Researcher: The target is an SRPBCC domain-containing protein from a Gemmatimonadota bacterium.

Target sequence: MSDQNATEKLRYSITINASREQVWQALFEDESFRRWTSLFAEGSYFVGDWSEGSEIRFLNAGTDGMISMIDANRPHEFMSIRHLGYIVNGVEDTESDEVKAWTPAFENYTLKDADGGTHLTVETDTFNDFVEYFNETWPKGLDEIKRIAES

Starting minibinder: DKEKEKKLLKIFKKKMKKILKKAKKEKKNLSKEEKKKLYKKVVFEVKAYLSAFIFWFPRNMSLGGDKDEDKAFYKLLEKEAKKVLFKIDKLFSQ

Here is the predicted structure of the unmutated complex.
Amino acid sequence: MSDQNATEKLRYSITINASREQVWQALFEDESFRRWTSLFAEGSYFVGDWSEGSEIRFLNAGTDGMISMIDANRPHEFMSIRHLGYIVNGVEDTESDEVKAWTPAFENYTLKDADGGTHLTVETDTFNDFVEYFNETWPKGLDEIKRIAES
Amino acid sequence: DKEKEKKLLKIFKKKMKKILKKAKKEKKNLSKEEKKKLYKKVVFEVKAYLSAFIFWFPRNMSLGGDKDEDKAFYKLLEKEAKKVLFKIDKLFSQ
Repeated sequence: MSDQNATEKLRYSITINASREQVWQALFEDESFRRWTSLFAEGSYFVGDWSEGSEIRFLNAGTDGMISMIDANRPHEFMSIRHLGYIVNGVEDTESDEVKAWTPAFENYTLKDADGGTHLTVETDTFNDFVEYFNETWPKGLDEIKRIAES
Repeated sequence: DKEKEKKLLKIFKKKMKKILKKAKKEKKNLSKEEKKKLYKKVVFEVKAYLSAFIFWFPRNMSLGGDKDEDKAFYKLLEKEAKKVLFKIDKLFSQ
């Protein structure tokens, strides 16, 4: 769409009683990633790596999902994921005008020290019509990240 | 989850209805060339909305983890988009 109202930026935060390194591991290591992201879509996982500039895919149990790039990776401080398109029913699309109307979509994680723990902020561009679902799910996802990081 | 599917489909249909309603209003008092331009814009708007819906759904929502349910839902969305595109075609043919 030529109208920028297709997406909006949402912000969620939580304070976690764990080091930035422990929170980082809970967010992005394979086992923990699968655990907290399953609250969004069952069987969620990634294929690729988190190195800055690398291509990475975020998939569900049906192997549909997002084709993305790591826009920035500053360990234990900041991760920026740039979502470029999708894979649905075996069809990849990062190039059509229809997809380019609302991409790139950023998903950014900021970790800061907070009195012996970590303040985690997630900023995500999201489809306007899914805001209600995100507002219901992200707090649960953050609570799970907290549980993993503090255990 | 049938309730999640029903709610998502309602959201999709509501947007399709808004697109069609807006097209009907904007078509009035347009030249032949202006109608052609509007037609292309409205068709693109339907297709772009479908692509945005498809983009965010697979990672951010689950109907129960059954890929056959997801495939059926995508087909349902495509069917609804085709119905609206047909109505747009009729609107702009007259």

Modeller: Every structure and binding outcome here is computed by a predictive model, not measured.

Researcher: What happens when the binder has tyrosine in place of Phe57 and proline in place of Ser62?

Modeller: It is predicted to bind worse. Either ring at 57, on helix 2, only grazes target Phe130, and loop position 62 stays marginal. Nearby, binder Pro58 loses its backbone hydrogen bond to target Asn60, perhaps because the stiffer loop disturbs its neighbours.

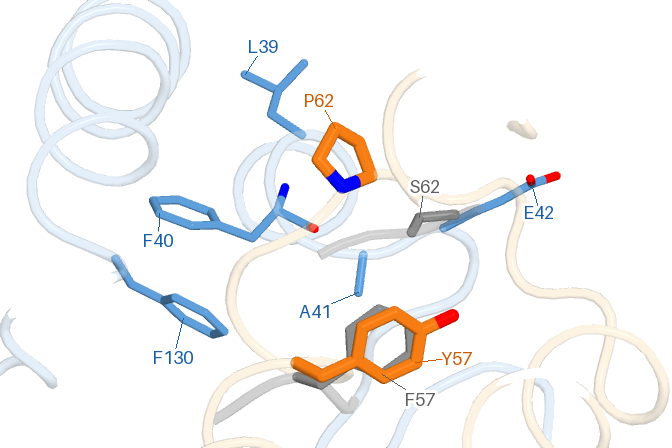
Tyrosine at 57 and proline at 62 near target Phe40 and Phe130, with old side chains gray, new ones orange and target residues blue. Here and below, any dashes link polar atoms that lie close in one sampled model; the description keeps to bonds found in a majority of the models.

Researcher: And isoleucine in place of Lys7, with tyrosine in place of Trp56?

Modeller: The modelled interface deteriorates sharply, leaving no reliable pose. Binder Lys7 hardly reaches the target, whereas Trp56, on helix 2, nestles among target Trp102, Phe127, Phe130 and Phe134. A smaller, more polar ring probably fills that aromatic pocket poorly, though neither substitution is isolated.

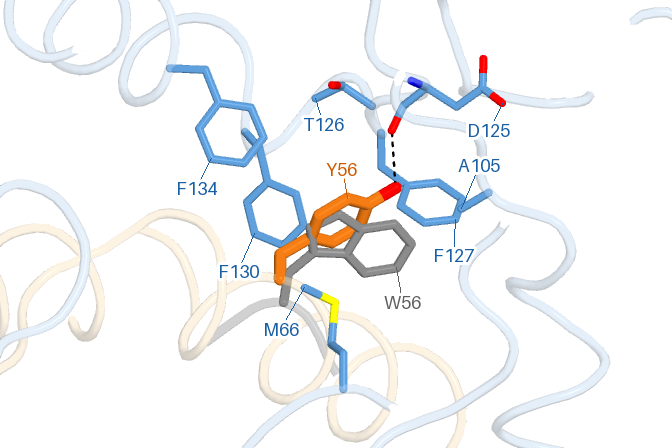
Tyrosine in place of Trp56, with target Phe127, Phe130 and Phe134.

Researcher: What about isoleucine in place of Leu8 and glutamate in place of Asp70?

Modeller: That is inferior by the score. On helix 1, the isoleucine keeps target Phe130 but loses Tyr133. On helix 3, the longer glutamate approaches target Asp64, suggesting charge repulsion. Binder Trp56 also loses its packing against target Trp102.

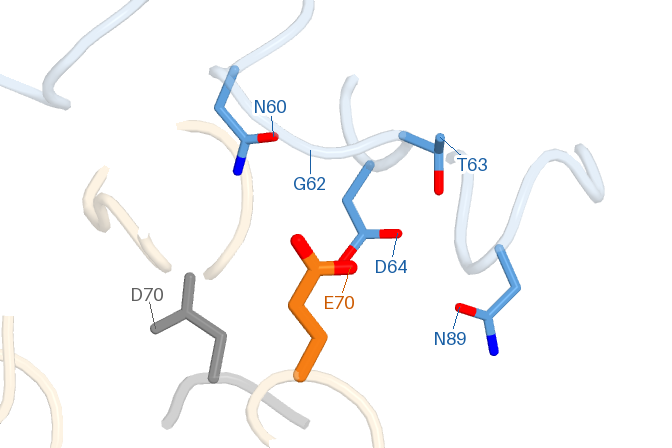
Glutamate in place of Asp70, with target Asn60 and Asp64.

Researcher: Lysine in place of Phe53, and phenylalanine in place of Trp56?

Modeller: Predicted binding is far worse, and the binder cannot be placed with confidence. Both original rings lie against target Phe127 and Phe130. Burying a charge there, shrinking the tryptophan, or both could be responsible.

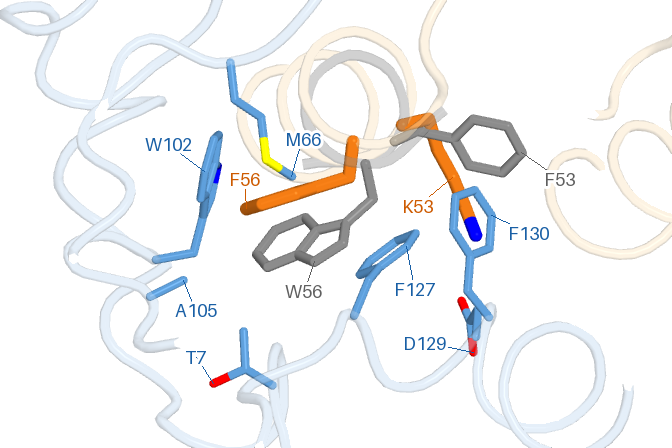
Lysine at 53 and phenylalanine at 56, overlaid on the earlier pose beside target Trp102, Phe127 and Phe130.

Researcher: How does leucine in place of Ala48 fare, with methionine in place of Phe55?

Modeller: It is far inferior by the score, with no dependable pose. Binder Ala48 skims target Glu98, Ala101 and Trp102, so leucine may lack room. Methionine gives up a flat ring lying against target Met66, His83, Tyr86 and Trp102. Their effects cannot be separated.

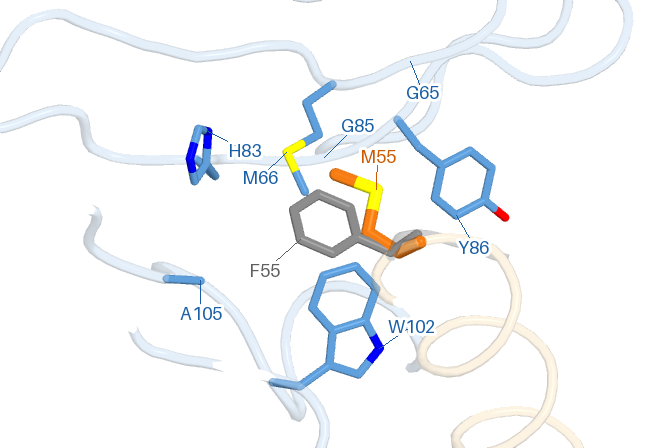
Methionine in place of Phe55, overlaid on the earlier pose beside target Met66, Tyr86 and Trp102.

Researcher: Next, leucine in place of Lys4 and arginine in place of Lys47?

Modeller: The modelled interface deteriorates, so the starting design remains the incumbent. Arginine rests on target Glu98 just as lysine does. The leucine gains packing on target Tyr133 while binder Met61 loses it, an exchange that does not clearly explain the decline.

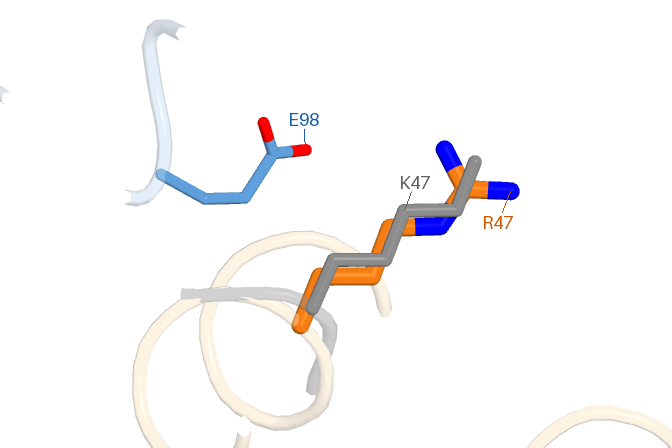
Arginine in place of Lys47, with target Glu98.

Researcher: What of glycine in place of Met61 and serine in place of Gly65?

Modeller: This design is predicted to bind better and becomes the incumbent. Neither new loop residue holds a lasting contact, and the methionine's packing on target Phe130 and Tyr133 is gone. However, binder Lys7 gains a salt bridge to target Glu136, and binder Lys4 and Ser51 settle against target Tyr133 and Tyr86, respectively. The benefit may be indirect.

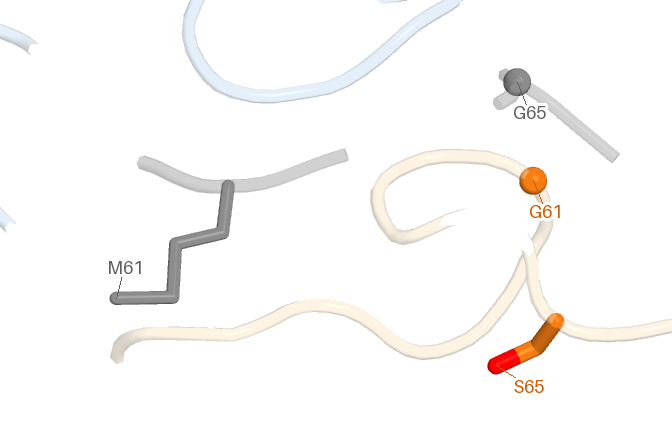
Glycine at 61 and serine at 65, with the old binder overlaid on the new pose.

Researcher: From there, tyrosine in place of Phe57 and methionine in place of Glu69?

Modeller: It is predicted to bind far worse, and no trustworthy pose emerges. In this incumbent, Phe57 sits against target Phe130, Tyr133 and Phe134, where a hydroxyl may be hard to bury. Binder Glu69 only brushes target Asn89, but its replacement could contribute.

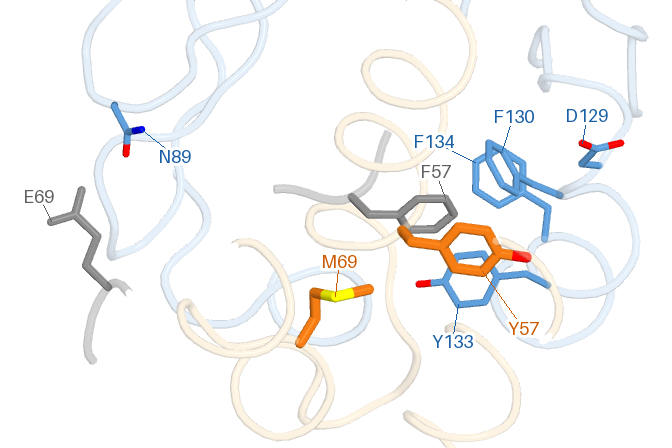
Tyrosine at 57 and methionine at 69, with target Asn89, Phe130, Tyr133 and Phe134.

Researcher: And methionine in place of Ala52, with tryptophan in place of Phe55?

Modeller: The modelled interface deteriorates severely, leaving the placement uncertain. Binder Ala52 fits against target Trp102 and Phe127, and binder Phe55 meets that same tryptophan. Enlarging both plausibly overcrowds this face of helix 2.

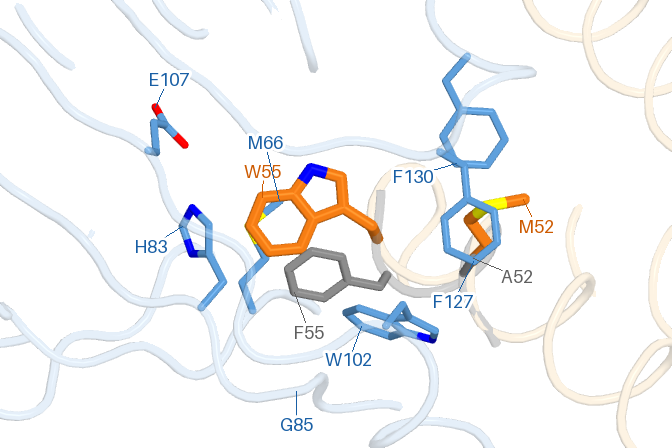
Methionine at 52 and tryptophan at 55, overlaid on the earlier pose beside target Met66, Trp102 and Phe127.

Researcher: Histidine in place of Glu45, and tyrosine in place of Ser51?

Modeller: That is far inferior by the score, again without a credible pose. Binder Glu45 is peripheral, but Ser51 hydrogen-bonds to target Trp102 and the backbone of target Glu98. Tyrosine's hydroxyl, at the end of a bulky ring, probably cannot reproduce that close fit.

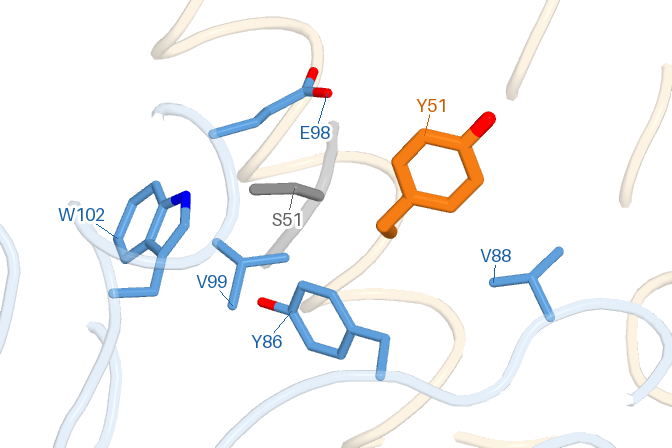
Tyrosine in place of Ser51, with target Tyr86, Glu98 and Trp102.

Researcher: What if arginine in place of Lys47 comes with glycine in place of Ala52?

Modeller: The modelled interface improves, and both carry forward. Arginine still lies on target Glu98, glycine eases away from target Trp102 and Phe127, and binder Leu63 gains contact with target Gly62. Less bulk may let the helix seat better, though glycine is never tried alone.

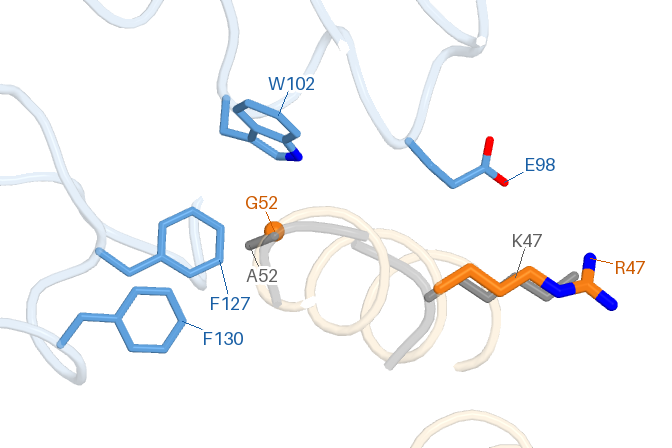
Arginine at 47 and glycine at 52, with target Glu98, Trp102 and Phe127.

Researcher: This round has methionine in place of Phe53, alanine in place of Phe55, phenylalanine in place of Leu63 and tryptophan in place of Leu76. The result?

Modeller: It is predicted to bind far worse. Methionine retains target Phe130, but alanine loses target Met66, His83 and Gly85. Loop position 63 lets go of target Gly62, and position 76, on helix 3, has no stable contact either way. Lost packing may matter, but no single substitution can be blamed.

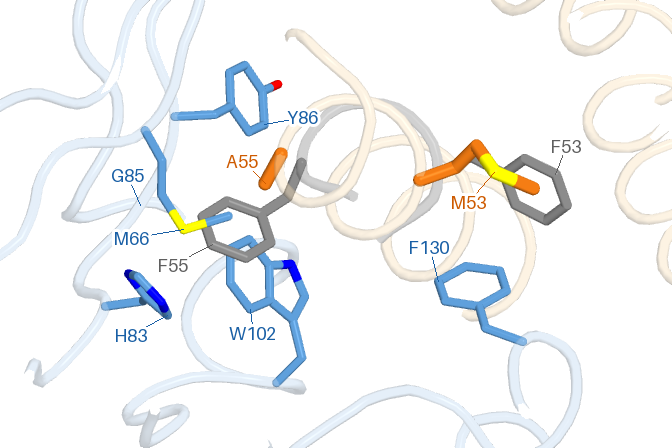
Methionine at 53 and alanine at 55, with target Met66, Tyr86, Trp102 and Phe130.

Researcher: How about leucine in place of Pro58, phenylalanine in place of Asn60, serine in place of Gly64 and proline in place of Lys67?

Modeller: That is superior by the score and becomes the incumbent, in a shifted pose. Where the binder's asparagine hardly engages, phenylalanine reaches target Phe40, Met66, Phe134 and Trp138, a hydrophobic cluster suited to an aromatic ring. Leucine lies against target Asp64 and Gly65, proline meets target Ala61 and Gly62, and serine grazes target Glu42. The added packing probably helps, but credit belongs to the set.

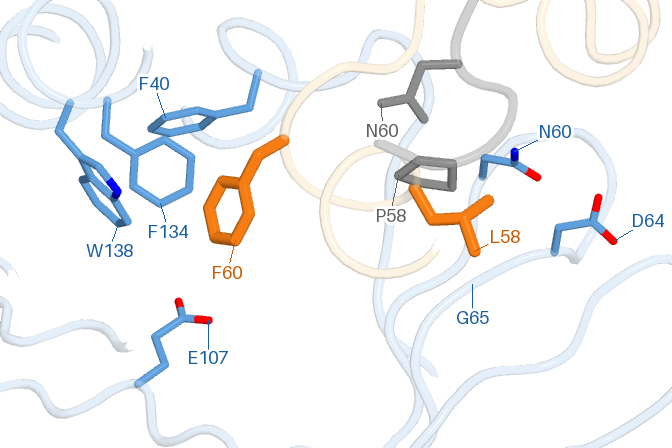
Leucine at 58 and phenylalanine at 60, with target Phe40, Asp64, Phe134 and Trp138.

Researcher: Then alanine in place of Phe44 and proline in place of Arg59?

Modeller: Predicted binding is worse. Alanine gives up the ring's packing on target Asp97, Glu98 and Ala101. Proline keeps target Met66 but loses target Phe58 and the salt bridge to Glu107, and it may also strain helix 2.

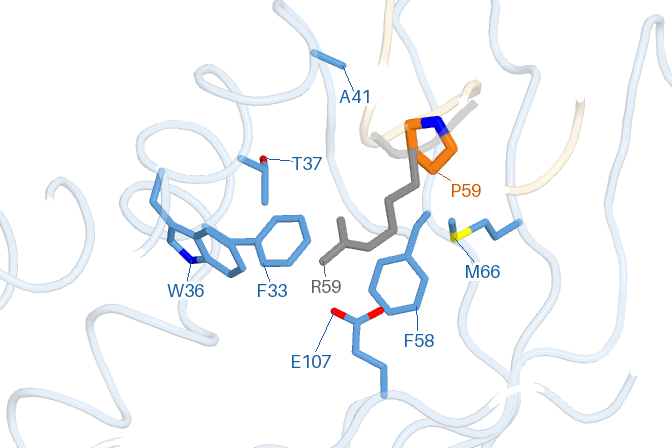
Proline in place of Arg59, with target Phe58, Met66 and Glu107.

Researcher: Glutamate in place of Lys37, and methionine in place of Gly61?

Modeller: The modelled interface improves, giving a new incumbent. Position 37, on helix 2, makes no lasting contact before or after. The restored methionine lies against target Phe130 and Tyr133, and binder Asp70 gains a hydrogen bond to target Asn60. Since an earlier gain accompanies removing this methionine, its value may depend on its surroundings.

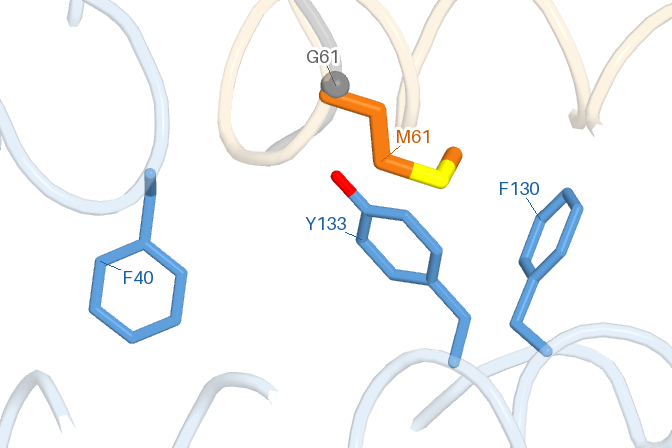
Methionine in place of Gly61, with target Phe40, Phe130 and Tyr133.

Researcher: And alanine in place of Phe55, with glycine in place of Ser65?

Modeller: Predicted binding is about the same, so the incumbent stays. Alanine keeps target Met66, Tyr86 and Trp102 while losing His83 and Gly85, and glycine loosens the loop's contact with target Glu42. Binder Trp56 picks up target Met66, perhaps compensating. The ring at 55 thus seems dispensable here, which cautions against blaming earlier declines on its loss.

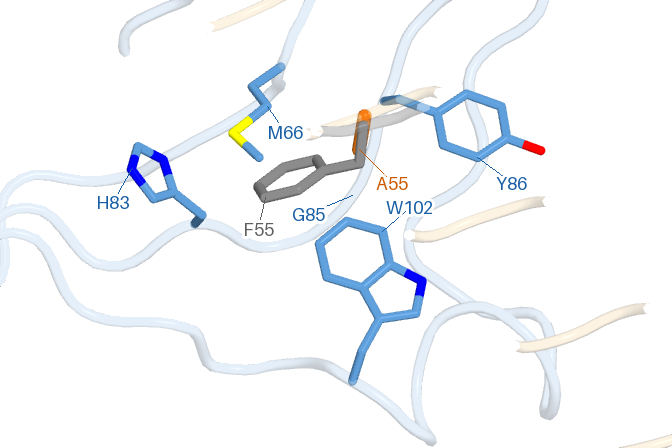
Alanine in place of Phe55, with target Met66, His83, Tyr86 and Trp102.

Researcher: Which design is best overall?

Modeller: The incumbent, which is predicted to bind far better than the start, with a confidently modelled interface. It differs by Glu37, Arg47, Gly52, Leu58, Phe60, Ser64, Ser65 and Pro67.

Final sequence: DKEKEKKLLKIFKKKMKKILKKAKKEKKNLSKEEKKELYKKVVFEVRAYLSGFIFWFLRFMSLSSDPDEDKAFYKLLEKEAKKVLFKIDKLFSQ

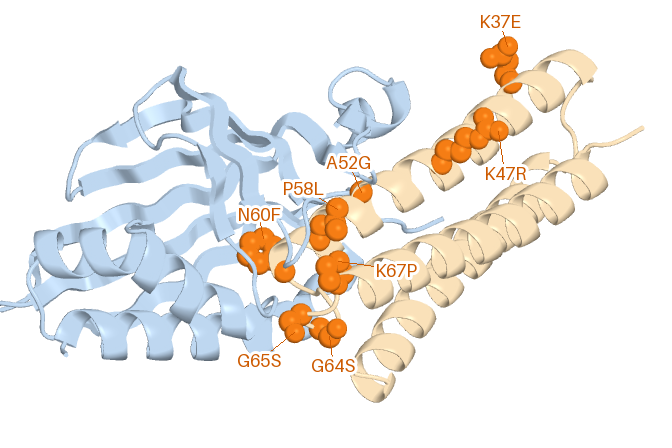
The final complex, with the target pale blue, the binder pale orange and side chains that differ from the start as orange spheres.

Researcher: So what does this target want from a binder?

Modeller: The predictions favor a helix 2 carrying large aromatics: Trp56 against target Trp102, Phe127 and Phe130, and Phe60 against target Phe40, Phe134 and Trp138. Binder Phe44, Phe53, Leu58 and the loop's Met61 extend the nonpolar packing, while helix 1 adds Leu8 and Ile11. Small residues seem preferred at binder positions 48, 51 and 52, close to target Trp102.

They also favor matched polar partners: binder Ser51 with target Trp102, binder Arg59 with target Glu107, binder Lys7 with target Glu136, binder Tyr49 with target Asp129, and binder Lys71 and Tyr74 with target Asp64.

Because substitutions always come in groups, what to avoid is inferred: smaller rings at binder position 56, bulk at 48, 51 or 52, lysine at 53, tyrosine at 57, proline at 59, and an acidic side chain reaching toward target Asp64.